# Designing a minibinder against glycine cleavage system H protein

The surface this binder covers on glycine cleavage system H protein is a small hydrophobic patch bordered by acidic side chains, formed from strands, their adjoining loops and a short helical stretch. The binder is a helical miniprotein of 70 residues.

Target sequence: MKKYTKTHEWIDTDSGLVGITNHAQEELGDIVYVDLPEVGKEVKKGEVLLSIESVKAASDIYAPVSGKIVEVNSELDASPELVNEDAEGKGWLVKIEISNSDELNELLTEEEYKNFLESEGA

Starting binder sequence: SPEGMPPEYYREVLAAFIRNIERIKRKKAGDPVRRERAYEAQYDFVRRYFAARGAEGYLPDVFARLDAAR

Backbone model:
């Protein structure tokens, strides 16, 4: 299942895949570059995982949990628009090997994230 | 002039692509093979981006400016 951050990242708790939400890609506009990290990089929850360049701005993407990057979506080197087209599926960014599963309990469920979005947009 | 993209928006798009080239140049400074491959991927994407928007008329200017940023 997916868990969410207030900074608009998602993580699939089964696969360890990480991306940005559909809401986030809508706010960014056309994504023209994804600055993918090196495989093997270790991050702590809340650290900058990578940056995305849109026509509007560069935006930092934060690690939803602590862990090690074991895979990156190399399709994004040639096709960054996949993030716009399918942010929560084919537009995934990295796969994290989670080092501290307790941190998943700090994240929002899908319903909690939807409620968070409504409270920010109202 | 290219009808698919207004000049004011073109300036924003161009600025974004220049930032991409400058980031590649900085981040891959020690690896010319990977740097050149990243440039090629960007140029291919730029071509597709403008074509999808009916704005190919900008491409000579875009590539000239990206070449200058490298």

At the start, the binder's first helix lies across target V32, Y33 and V55 and forms salt bridges with target D35 and E53. Its second helix covers target V32 and P80 and pairs arginines with target D30, E38 and E81.

All structures and outcomes here are computed, and none has been measured in an assay. Each round makes substitutions in the reference, meaning the best design so far, and is judged against it. Target residues are always marked as such; all others belong to the binder.

Round 1. In silico, the F45T variant's affinity falls far below that of the reference. On the second helix, F45 rests against target V32 and P80, whereas the smaller threonine reaches only the proline. N20 also loses its hydrogen bond to the backbone of target V32, and R23 its salt bridge with target D35. In this design, the ring seems to help seat both helices.

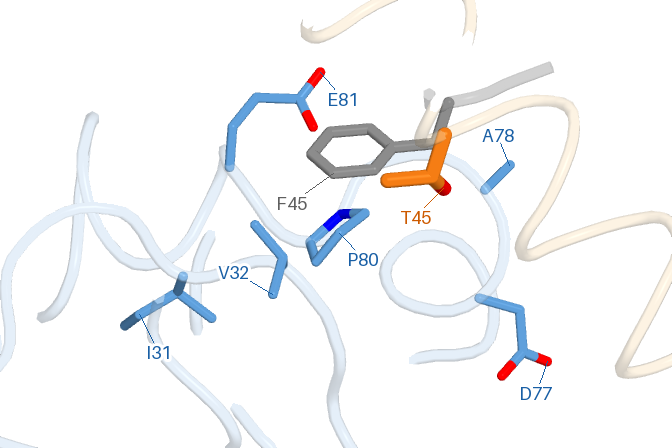
F45T near target V32, P80 and E81, with the old side chain in gray, the new one in orange and target residues in blue. Throughout, dashed lines are the polar contacts of just the one model drawn; some don't hold up in repeat predictions, and the text doesn't count them.

Round 2. For E22R, the predicted verdict is an equivalent binder. This first-helix position makes no lasting contact with the target as either glutamate or arginine, which probably explains why reversing its charge matters so little. The starting design remains the reference.

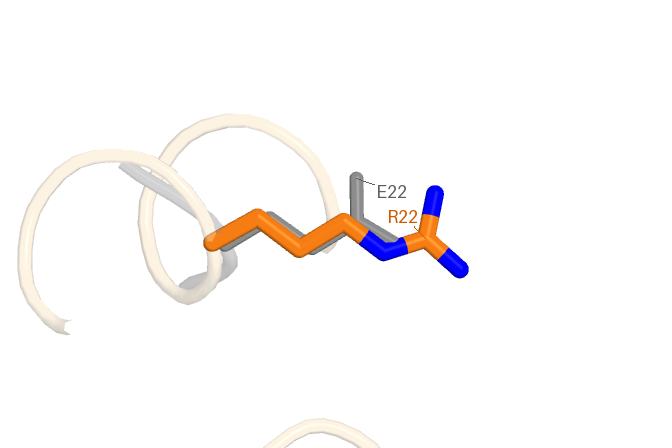
E22R, with no target residue close enough to be drawn.

Round 3. Carrying N20F/Q42M, the binder is expected to attach far less firmly. N20 on the first helix and Q42 on the second both hydrogen-bond to the backbone of target V32, and neither replacement can do so. F20 lies against target V32 and Y33, but M42 finds no stable partner, and I24 loses its contact with target Y33. Lost hydrogen bonds, added bulk or both could be responsible.

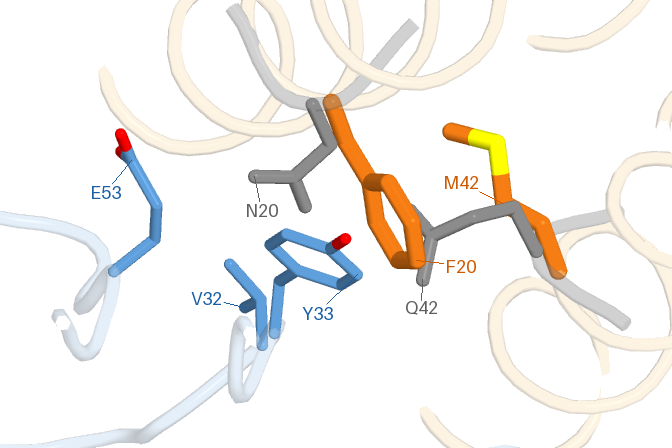
N20F/Q42M beside target V32, Y33 and E53.

Round 4. The computed affinity of F17A/I24V drops steeply relative to the reference. These first-helix residues normally cover target V32 and Y33, respectively, and with both shortened the binder cannot be placed reliably. Loss of hydrophobic coverage is a plausible cause, though the share of each substitution is unknown.

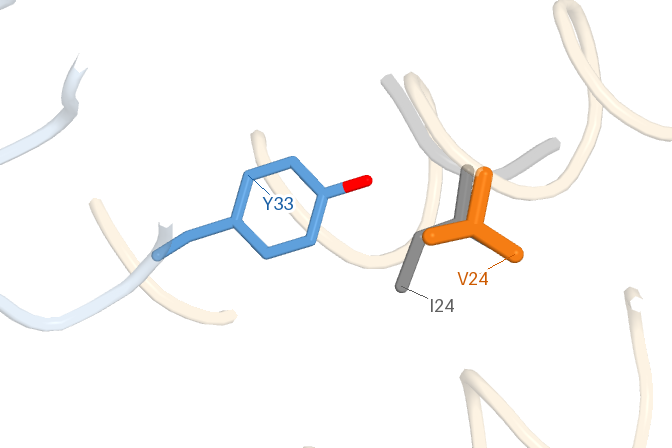
I24V beside target Y33.

Round 5. For R19L, the modelled verdict is a greatly impaired binder. R19, on the first helix, lies against target E53 and forms a salt bridge with it, while leucine keeps no regular contact. The links from N20 to the target V32 backbone and from R23 to target D35 also disappear, suggesting that this charge pair steadies its neighbours.

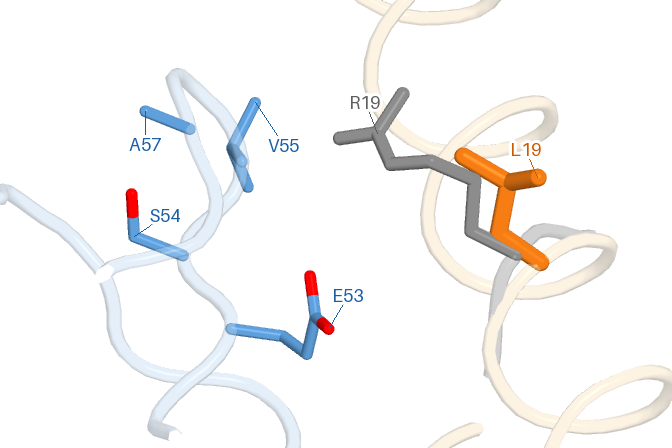
R19L near target E53, S54, V55 and A57.

Round 6. With A41L/Y49F, the binder is predicted to hold the target more firmly. On the second helix, A41 only grazes target D77, whereas leucine settles against target D77 and A78. F49 gives up the tyrosine's hydrogen bond to target D30 but still touches target D30 and V32. The added packing may explain the gain, although neither substitution is tested alone. Both enter the new reference.

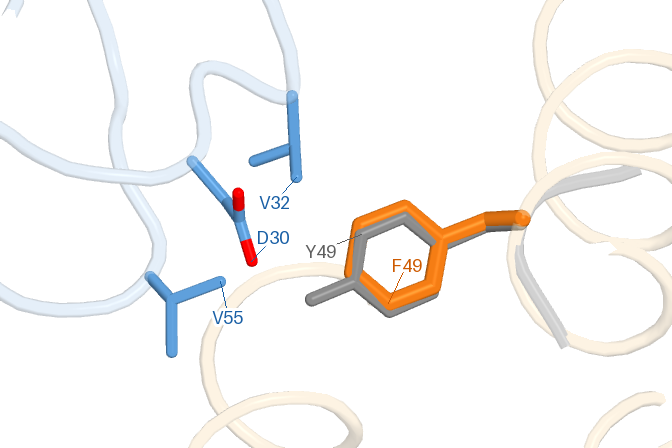
Y49F near target D30, V32 and V55.

Round 7. In silico, A16R lowers affinity sharply. The small first-helix alanine just brushes the target. Arginine adds a salt bridge with target E53 and hydrogen bonds to the backbone of target S54, V55 and K56. However, R19 no longer packs against target E53, Q42 loses its bond to target V32, and R34 parts from target E38. The long side chain may make its contacts at the expense of the overall fit.

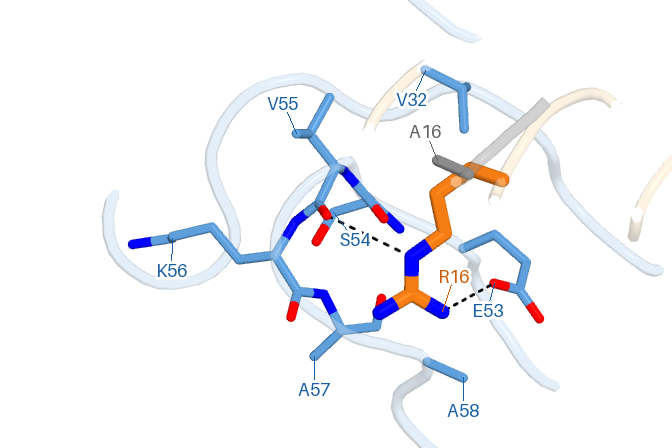
A16R among target V32, E53, S54, V55 and K56.

Round 8. The predicted verdict on V13E/K27I is a much weaker binder. In the reference, the first helix sets V13 against target V55 and pairs K27 with target D35. The variant has no trustworthy placement, so its contacts cannot be read. Putting a charge on a hydrophobic contact, near an acidic surface, could be costly, as could removing the salt bridge.

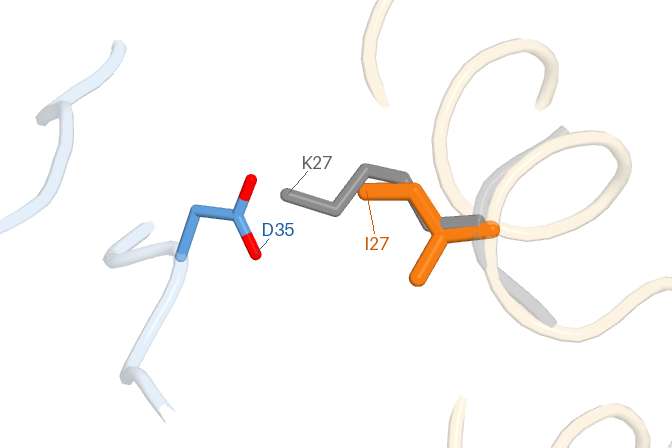
K27I beside target D35, with the variant laid onto the earlier design's pose.

Round 9. Carrying K27H, the binder is expected to attach about as firmly as the reference. Histidine replaces the salt bridge to target D35 with a hydrogen bond to the same residue, apparently an adequate exchange. The reference keeps its lysine.

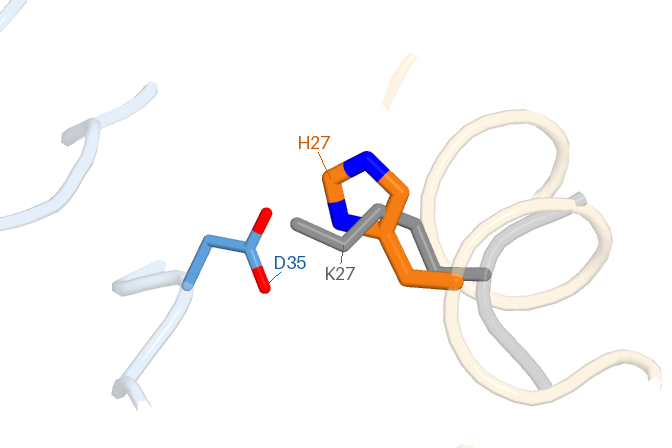
K27H beside target D35.

Round 10. The N20T variant's computed affinity improves on the reference. Threonine stays against target Y33 and E53 but lacks the asparagine's hydrogen bond to the target V32 backbone. Nearby, A16 now meets target V55, and R19 trades packing against target E53 for a hydrogen bond to the target S54 backbone, keeping its salt bridge. A compact side chain may let the first helix settle more favorably. N20T joins A41L/Y49F in the reference.

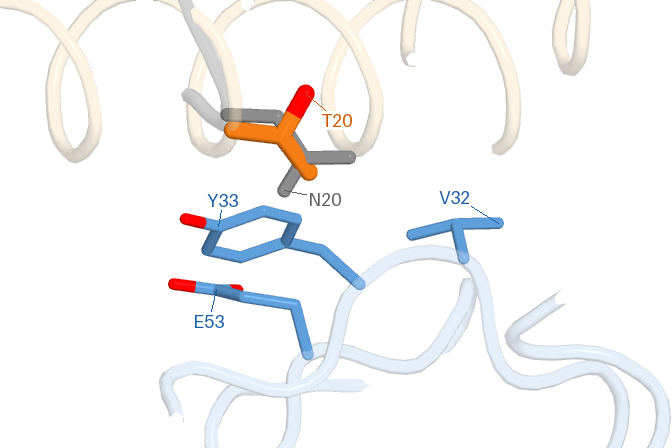
N20T beside target V32, Y33 and E53.

Round 11. For F45T, made in this updated reference, the modelled verdict is an equivalent binder. Threonine keeps the contact with target P80 and loses those with target V32 and E81, while F49 gains one with target V55. The same substitution is very damaging in round 1, so the substitutions adopted since appear to reduce dependence on the ring. The reference retains F45.

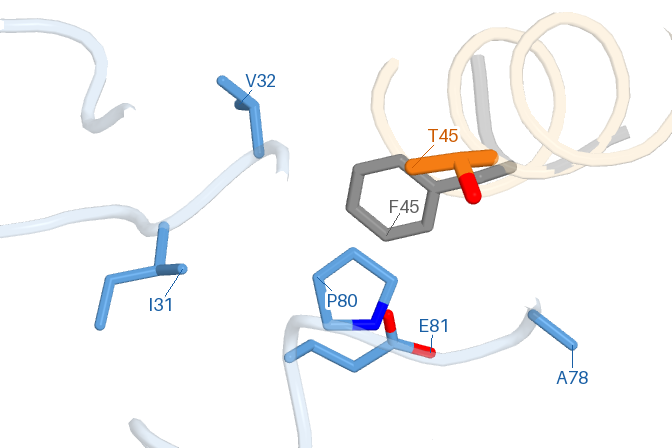
F45T near target V32, A78, P80 and E81.

Round 12. With V62L, the binder is predicted to hold on with much the same firmness. Position 62 sits on the third helix, where neither valine nor leucine engages the target, and the substitution is not kept.

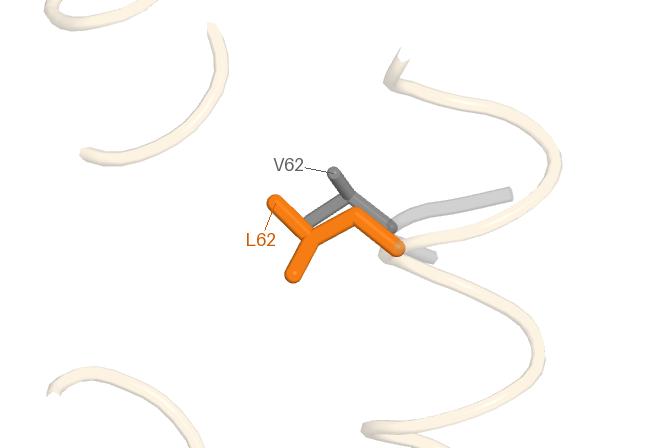
V62L, with no target residue near enough to show.

Round 13. In silico, the A52E variant's affinity is on par with the reference. Neither side chain at this second-helix position has a lasting target partner. T20 loses its contact with target E53, at no evident cost, and the reference stands.

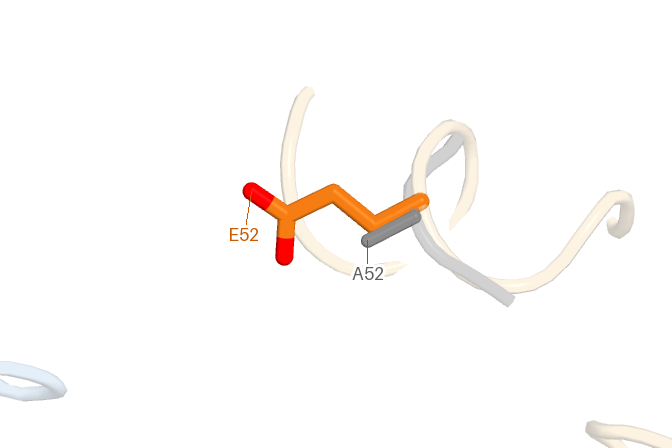
A52E, with no target residue within drawing distance.

Round 14. The predicted verdict on E40R is a comparable binder. An extra positive charge might seem suited to an acidic target, but this second-helix position makes no consistent contact before or after. T20 again slips away from target E53. As in round 2, charge without a partner seems to add little.

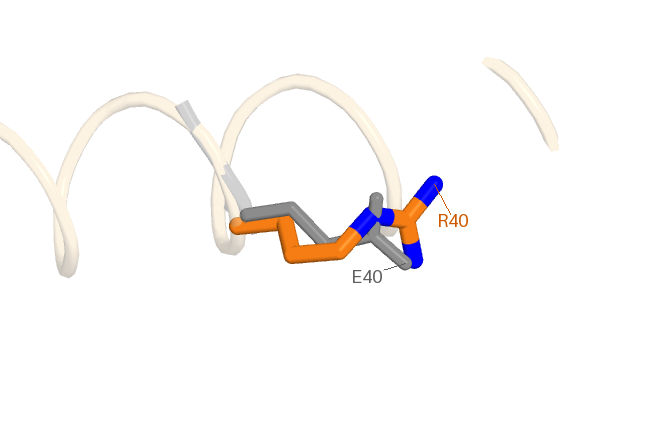
E40R, with no target residue close enough to appear.

Round 15. Carrying T20K/R48F, the binder is expected to attach far more weakly, and its position on the target becomes uncertain. In the reference, T20 fits against target Y33 and E53, while R48 on the second helix bonds to the target A78 backbone and pairs with target E81. Lysine may be too long for the first site, and phenylalanine cannot make either polar link at the second. Either could account for the loss.

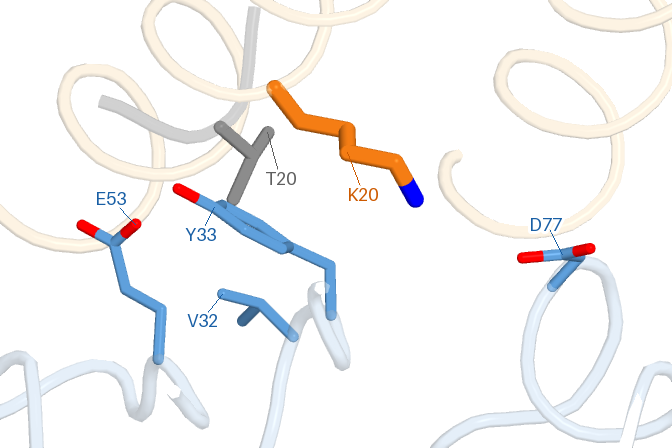
T20K near target V32, Y33, E53 and D77.

Round 16. The computed affinity of Y9M/F45I roughly matches the reference. On the first helix, methionine gives up Y9's hydrogen bond to target D30 and its contact with target V55. I45 touches target A78 and P80, where the ring covers target V32, P80 and E81. Both E12 and F49 now reach target V55, which may compensate. Neither substitution is carried forward.

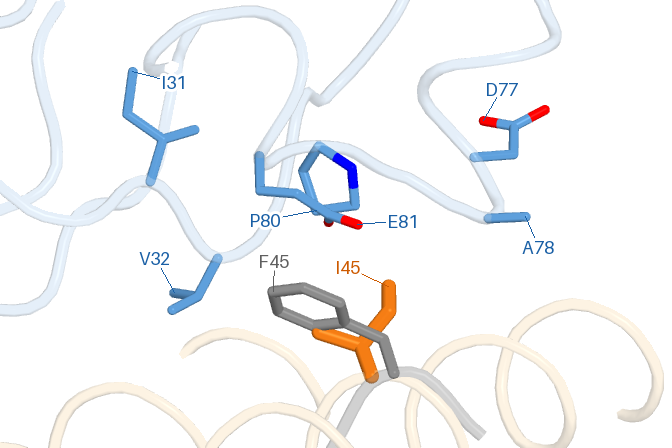
F45I near target V32, A78, P80 and E81.

Round 17. For K27H, now alongside T20, the modelled verdict is an equivalent binder. As in round 9, a hydrogen bond to target D35 takes the place of the salt bridge, so this tolerance holds in both designs. K27 stays.

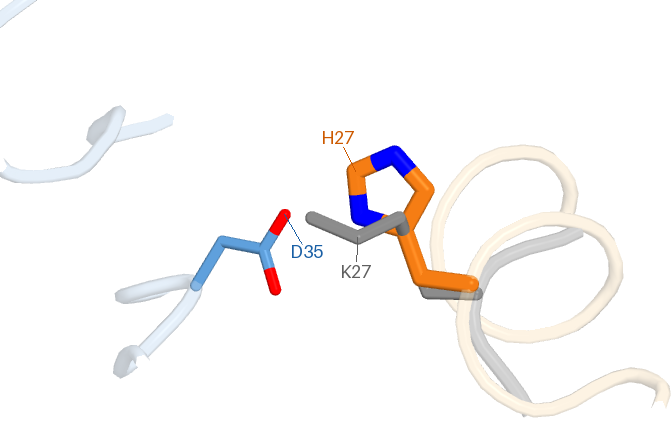
K27H next to target D35.

Round 18. With P6S, the binder is predicted to attach about equally firmly. The residue lies in the loop before the first helix, and neither proline nor the more flexible serine holds a contact with the target.

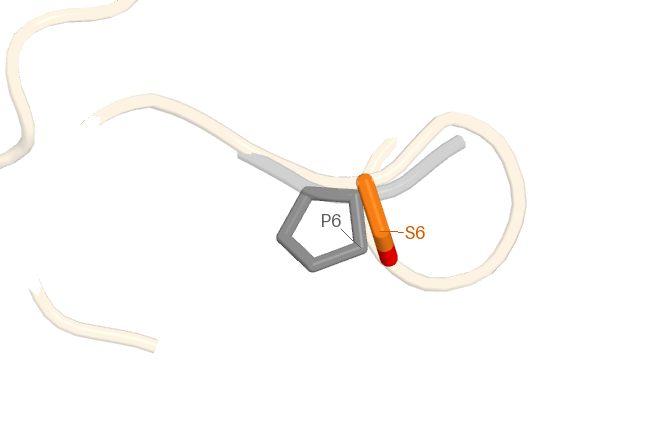
P6S, with no target residue near enough to be drawn.

Round 19. In silico, the V33E variant's affinity is about level with the reference. This position on the binder's second helix has no stable target contact with either side chain, so the added charge presumably has little to act on. The reference is unchanged.

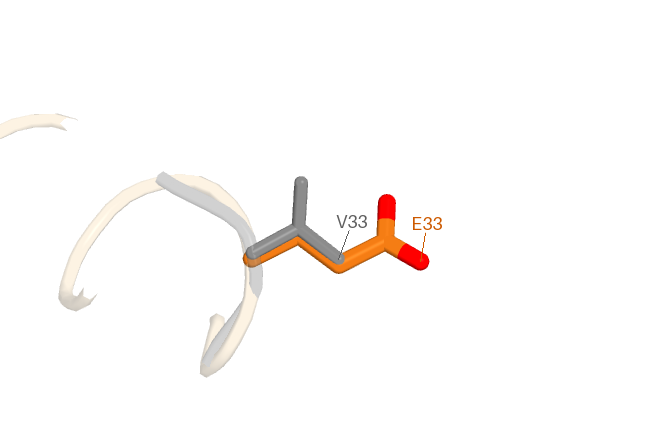
V33E, with no target residue close enough to show.

The best design overall is the reference established in round 10, which carries N20T/A41L/Y49F. Its predicted binding is far better than that of the start, and its interface is modelled with confidence.

Final binder sequence: SPEGMPPEYYREVLAAFIRTIERIKRKKAGDPVRRERAYELQYDFVRRFFAARGAEGYLPDVFARLDAAR

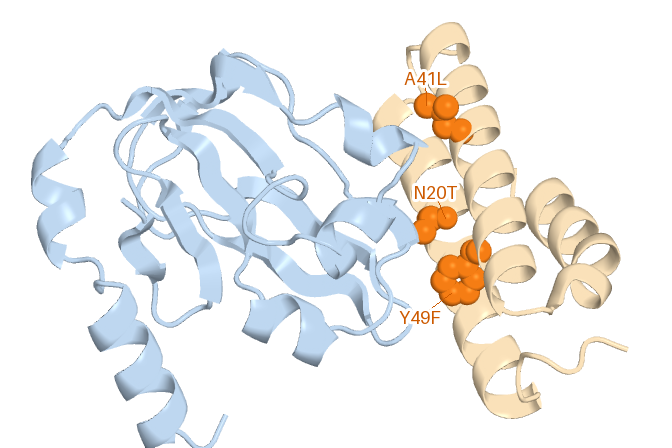
The whole final complex, with the target in pale blue, the binder in pale orange and the side chains that differ from the start as orange spheres.

Against this target, the predictions favor hydrophobic coverage of the central patch: V13 and a small A16 against target V55, F17 against target V32, and I24 against target Y33. At position 20 they prefer compact threonine to asparagine, even at the price of a hydrogen bond. On the second helix they favor L41 and F49 as a pair, touching target D77 and A78 and target D30, respectively. Position 45 covers target P80; its ring matters greatly in the starting design, but smaller side chains are tolerated in the final one.

Around that patch, the favored design gives the target's acids direct partners: R19 for target E53, R23 for target D35 and E53, R34 for target E38, R48 for target E81 and R53 for target D30. Of these arginines, only R19 is tested alone, and its replacement by leucine is costly. Lysine or histidine serves at position 27, and Q42 supplies a hydrogen bond to the target V32 backbone.

The predictions argue against a bulky arginine at position 16. Less directly, because the evidence comes from paired substitutions, they also argue against large residues at 20, shrinking 17 and 24 together, an acid at 13, and nonpolar replacements at 27, 42 or 48. Substitutions away from the interface, including added positive charge, bring no predicted gain.